Client: The target is a bacterial RidA family protein: MSDDIQRYPSSLPFPFSRAVRAGGFLFLSGQVPMSPSGEVVRGDIQTQTEAVMARIGETLESCGARFDQLVKVTVWLSDMAHFAGFNEVYQRHVQGALPVRSTVTAGLALGVDVEVEVQAWVGEG

The starting nanobody is: EVQLVESGGGLVQPGRSLTLSCAASGFIFKILFMTWYRQAPGKQRELVAFISDEGIMYADSVKGRFTISRDNAKNSIYLQMNSLRPEDTALYYCAALIELPDPKSRIRVYWGQGTQVTVSS

Structure prediction before any mutation:
Amino acid sequence: MSDDIQRYPSSLPFPFSRAVRAGGFLFLSGQVPMSPSGEVVRGDIQTQTEAVMARIGETLESCGARFDQLVKVTVWLSDMAHFAGFNEVYQRHVQGALPVRSTVTAGLALGVDVEVEVQAWVGEG
Amino acid sequence: EVQLVESGGGLVQPGRSLTLSCAASGFIFKILFMTWYRQAPGKQRELVAFISDEGIMYADSVKGRFTISRDNAKNSIYLQMNSLRPEDTALYYCAALIELPDPKSRIRVYWGQGTQVTVSS
């Protein structure tokens, strides 16, 4: 039997998958603010969060999943002062069926202020 | 204005070697990392090798046969491919995450157009 792990390669030249499906779950790599062409998106936290959520949405769609299937979200912010601005954008994308979430501060690569990692339930039914 | 150009591809017999190169040109402040990828017809793109200041990573399928190296003075990377097999046949291309000089340290991904490697008995 083939294994139950399906890997979706990154559209950007990073050394990891954009998503992995296993055991009825879909795991996405953490997303940083980048445009579809692979340019780091600068600006206020709302602008950066829009770029992150757009990348997550694109990846979910390409894997046959939707935002309402998210079960867990991990958020890293460069500074907790970004919390309100992040939530303003986040709540517009994640409505109704709220996943569990951790939000913490961390030093982030590339000088960005936000990174978001998500997991979705895509089970058998 | 920033461009990545691959070279060194060709037709070779199994068991032989090739060296690919990828040169970055244009106004560049810093290359954060560079990667070799390959894609065979009808297959998904596969990472082959990755190099940064912090280290090197290889795909399992090429470990021990391929070696990535770089020449920072020439903004170039190389892929030495030994013991080539028919399954190594693919379009090989490089990509890089590059920081541009002012204004404001723009950081962007650049892709090369690729060089074909064909391993045929």

Where do they meet?

Consultant: All structures and binding effects here are computed, not measured. The site is mostly loops: target P9 to P15, a stretch around target G38 to R42, and target L110. The nanobody's CDRs and framework gather around target P13, F14 and P15, while CDR3 also runs alongside target G38 to V40. Each mutant is built on and compared with the parent, the best design so far.

Client: What do the nanobody replacements F33Y in CDR1 and A95W in CDR3 do?

Consultant: Predicted affinity falls sharply. In the parent, F33 rests on target P13 and F14, and A95 on target P13; the mutant has no reliable pose. Tryptophan may overfill alanine's space, or the new hydroxyl may suit this nonpolar patch poorly.

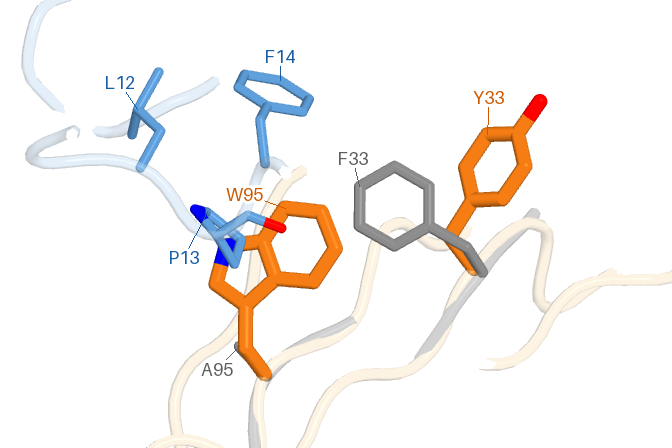
F33Y and A95W beside target L12, P13 and F14, with old side chains gray, new ones orange and target residues blue. Here and below, any dashes link polar atoms that lie close in one sampled model; the text follows the consensus of the predictions, so the two can differ.

Client: And M34A in the nanobody's CDR1, with R108K in CDR3?

Consultant: This mutant comes out ahead in the prediction and becomes the parent. Binder position 34 has no steady target contact either way, and lysine lies against target E39 as arginine does, keeping a positive charge near the acid. Elsewhere, binder Y37 gains a hydrogen bond to the target L12 backbone, and F33 loses contact with target P13. That suggests a small resettling, which cannot be assigned to either replacement alone.

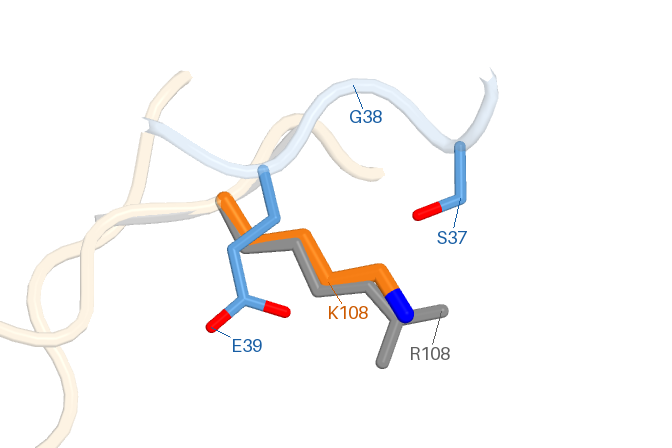
R108K beside target S37, G38 and E39.

Client: What about F50S in CDR2, with L97H and I107F in CDR3?

Consultant: It is expected to be a far weaker binder. The parent sets F50 on target P15, L97 on target F14 and L110, and I107 on target V40. The mutant cannot be placed with confidence. Two nonpolar side chains turn polar and a third grows, so any of these contacts could suffer.

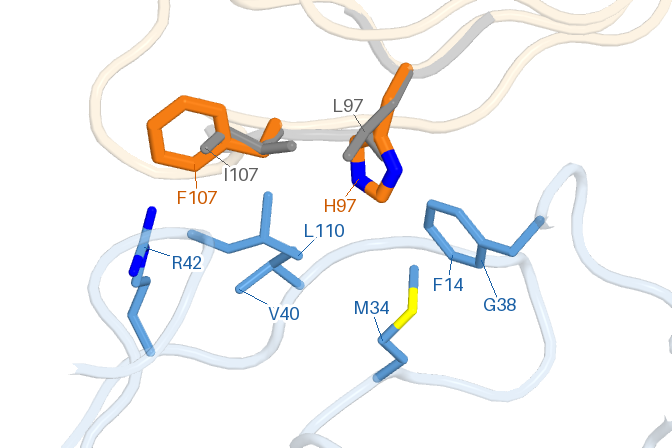
I107F and L97H near target F14, V40 and L110.

Client: How do K108Y and V109T in CDR3 fare?

Consultant: They underperform badly in silico. The parent's K108 touches target E39, while V109 packs against target P13 and G38 and shares a backbone hydrogen bond with that glycine. No dependable pose remains. Threonine has valine's shape but brings a hydroxyl into a nonpolar contact, and tyrosine removes the charge beside the acid; either may be costly.

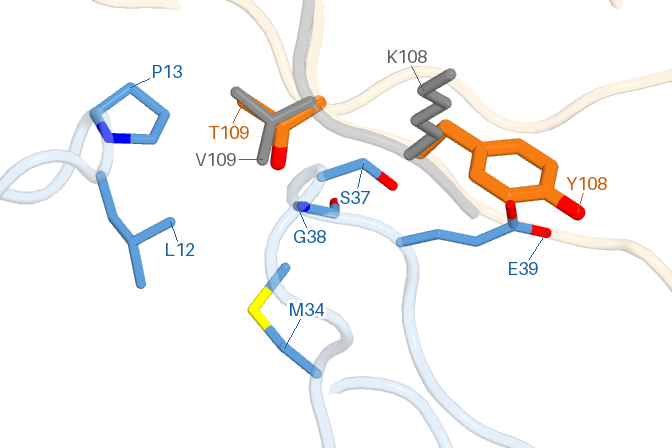
V109T and K108Y near target P13, G38 and E39.

Client: Suppose each CDR changes, with T35Q, M57V and L97V?

Consultant: Predicted affinity is much lower. In the parent, T35 hydrogen-bonds to the target P13 backbone, M57 meets target P15, and L97 spans target F14 and L110. The mutant's placement is uncertain. Glutamine may be too long for that hydrogen bond, and the valines too short for their partners.

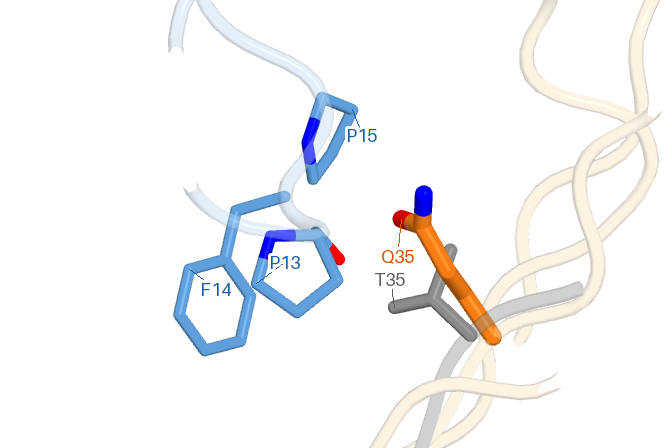
T35Q beside target P13, F14 and P15.

Client: What happens with S105I and V109L in CDR3?

Consultant: The mutant comes out behind in the prediction. Where S105 only grazes target R42, I105 makes a backbone hydrogen bond to it. L109 keeps the contact with target P13 and the backbone bond to target G38, but no longer packs against that glycine, and binder F50 loses target P15. The larger leucine may shift the fit, though this pair cannot isolate it.

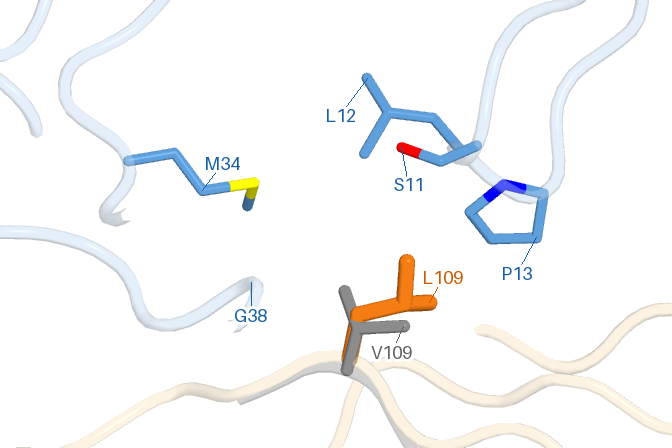
V109L among target L12, P13 and G38.

Client: And three CDR3 neighbors together, R106N, I107L and K108N?

Consultant: Predicted affinity falls steeply. The parent's R106 forms a salt bridge with target E39, K108 lies against the same acid, and I107 holds target V40 through both side chain and backbone. The mutant has no convincing pose. Removing both positive charges is a plausible cause, though leucine's different branching may also matter.

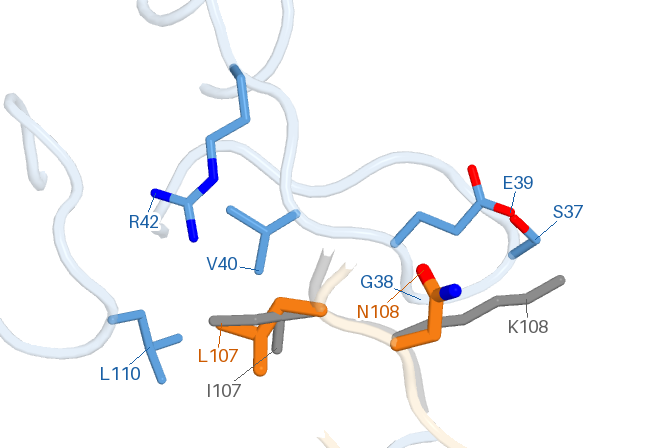
I107L and K108N along target G38, E39 and V40.

Client: What of L97E with I107Y?

Consultant: That mutant is expected to be a much weaker binder. Its contacts are unresolved, whereas the parent has L97 against target F14 and L110, and I107 against target V40. Burying a carboxylate among hydrophobic side chains is usually expensive, and tyrosine may be too bulky for isoleucine's place.

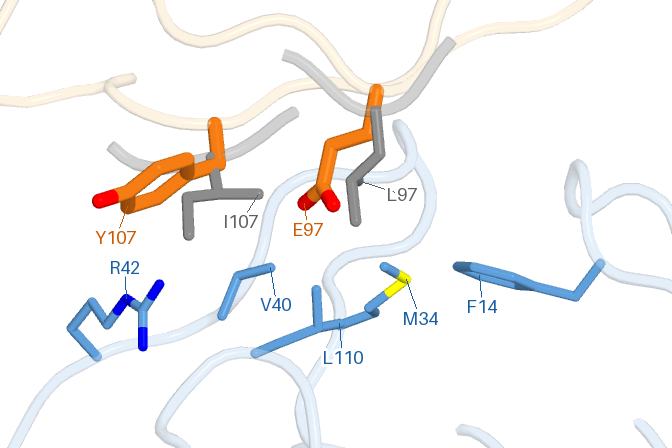
I107Y and L97E near target F14, V40 and L110.

Client: How does V109L do alone?

Consultant: It underperforms in silico. Leucine retains valine's contacts with target P13 and G38, backbone bond included, and adds target L12. The contacts therefore do not explain the loss. Perhaps valine, branched close to the backbone, better supports an extended chain here. Touching more of the target need not mean fitting it better.

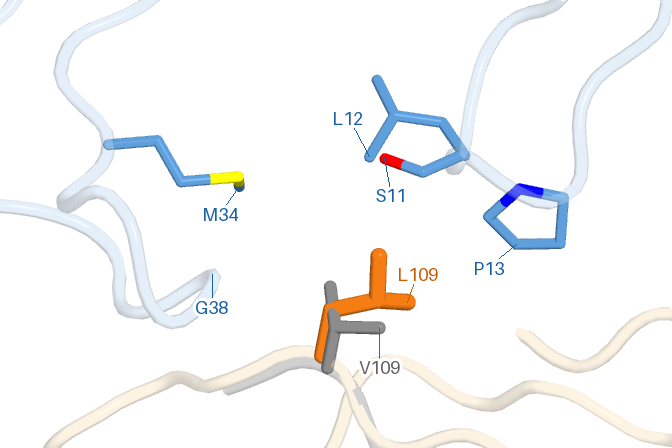
V109L with target S11, L12, P13, M34 and G38.

Client: What about S105Q and I107E?

Consultant: The pair comes out far behind in the prediction. In the parent, S105 hardly reaches target R42, while I107 sits against target V40. The mutant yields no trustworthy pose. Putting an acid into that hydrophobic contact seems the likelier problem, but the two replacements are not separated.

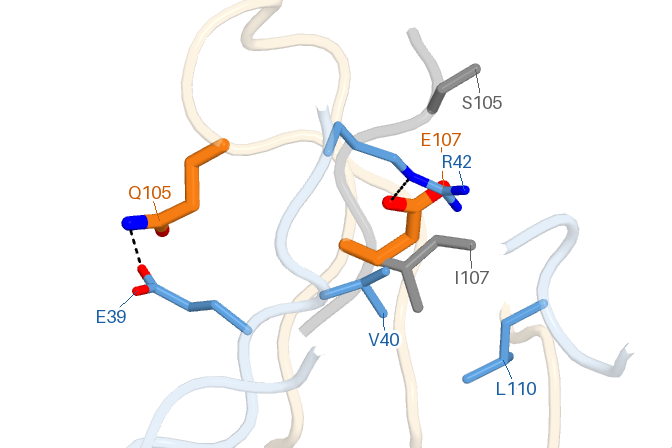
I107E and S105Q near target E39, V40 and R42.

Client: And K108R combined with V109M?

Consultant: Predicted affinity is far lower. The parent's contacts, K108 with target E39 and V109 with target P13 and G38, give way to an uncertain arrangement. Arginine is compatible with a defined pose in the starting design, so suspicion falls mainly on methionine, which may be too long for valine's space.

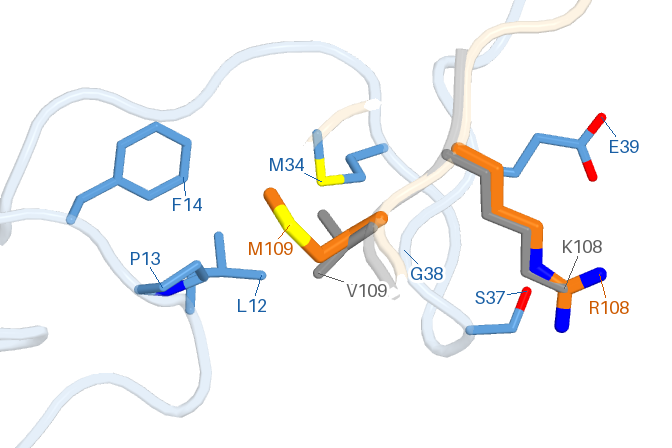
V109M and K108R near target P13, G38 and E39.

Client: What do L97I and R106K do?

Consultant: Predicted affinity falls. The mutant's pose is too uncertain to show whether L97's packing with target F14 and L110, or R106's salt bridge to target E39, survives. Hydrophobicity and charge are both preserved, which suggests that shape or reach matters at one or both positions.

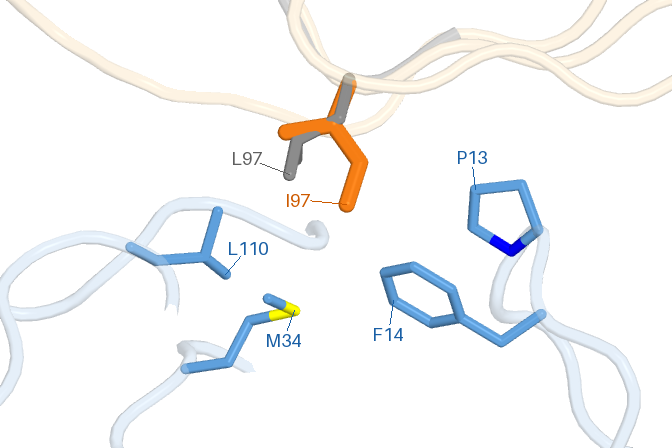
L97I among target P13, F14, M34 and L110.

Client: How about E99S, I107L and K108R, all in CDR3?

Consultant: This mutant underperforms by a wide margin in silico. In the parent, E99 has no lasting target contact, while I107 and K108 meet target V40 and E39. No clear pose emerges after the change. Leucine may fit less well than isoleucine, or E99 may help shape the loop; the cause stays open.

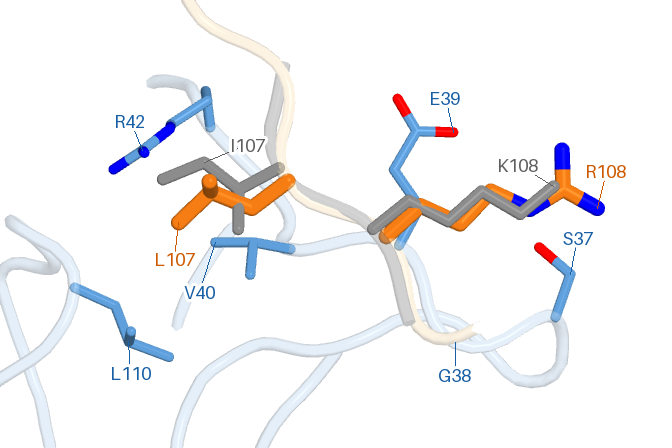
I107L and K108R beside target G38, E39 and V40.

Client: And G55E and M57I in CDR2, with S105G in CDR3?

Consultant: Predicted affinity rises, making this the new parent. Binder position 55 still makes no steady contact, and I57 takes over methionine's place on target P15. G105 forms a backbone hydrogen bond to target R42, which serine only brushes. Glycine's flexibility or isoleucine's more restricted side chain might help. The bond is no guarantee, since it also appears in the mutant carrying S105I and V109L.

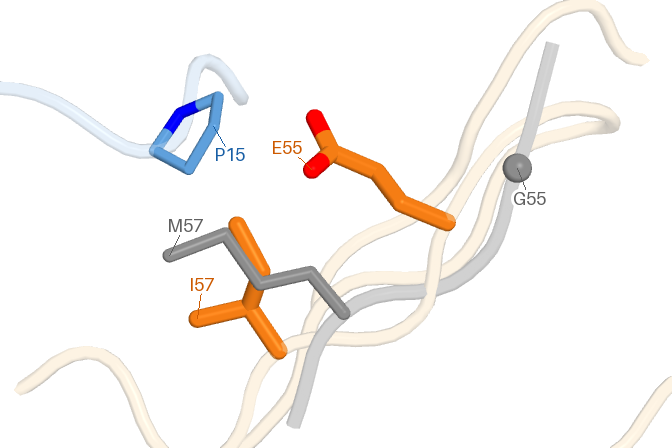
M57I and G55E near target P15.

Client: What does A95V in CDR3 do?

Consultant: It is expected to be a far stronger binder and is carried forward. Valine meets target P13 as alanine does, but with more nonpolar surface. Binder F50 now also reaches target P13 and F14, and framework Q44 hydrogen-bonds to the target R7 backbone, although Y37 loses its packing with target P13. Valine probably fills a small gap and reseats the loop. Tryptophan, seen only alongside F33Y, may exceed that room.

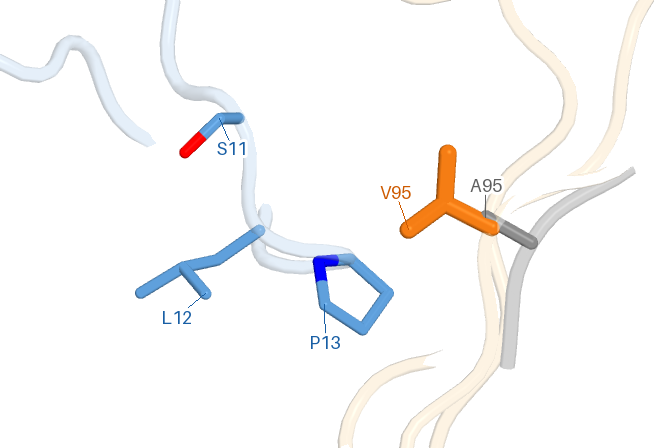
A95V beside target S11, L12 and P13.

Client: Which design is best overall?

Consultant: The one carrying binder replacements M34A, G55E, M57I, A95V, S105G and R108K. Its predicted affinity is far higher than the starting design's, and its interface is modelled with confidence. Its sequence is: EVQLVESGGGLVQPGRSLTLSCAASGFIFKILFATWYRQAPGKQRELVAFISDEEIIYADSVKGRFTISRDNAKNSIYLQMNSLRPEDTALYYCVALIELPDPKGRIKVYWGQGTQVTVSS

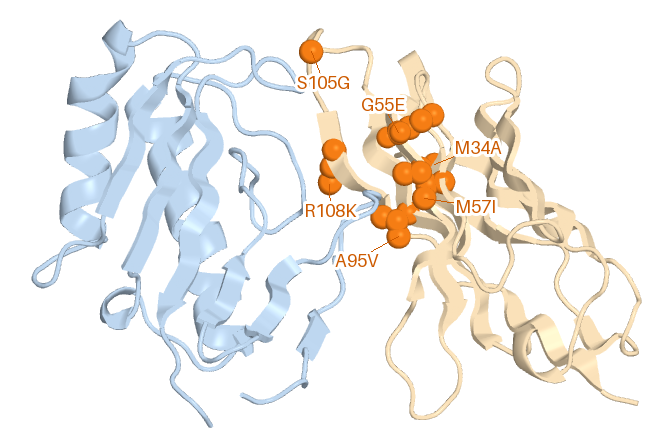
The whole final complex, with the target pale blue, the binder pale orange and side chains that differ from the start as orange spheres.

Client: So what does this target want from a binder?

Consultant: The predictions favor a fitted nonpolar cradle for target P13, F14 and P15, built from binder F33, L47, F50, I57, V95, L97 and V109. The clearest evidence, from single replacements, is for valine over alanine at 95 and valine over leucine at 109. Around the cradle, binder T35, Y37, Q44, R45 and W111 hydrogen-bond to the target's backbone.

They also favor a CDR3 that pairs its backbone with target G38 and V40 through the beta-branched V109 and I107, keeps the positive R106 and K108 beside target E39, and reaches target R42 through the backbone at 105.

The remaining warnings come from combined replacements and are less certain: avoid polar or charged side chains at binder 50, 97, 107 and 109, bulky aromatics at 95 and 107, altered branching at 97 and 107, longer side chains at 35 and 109, and loss of the positive charges facing target E39.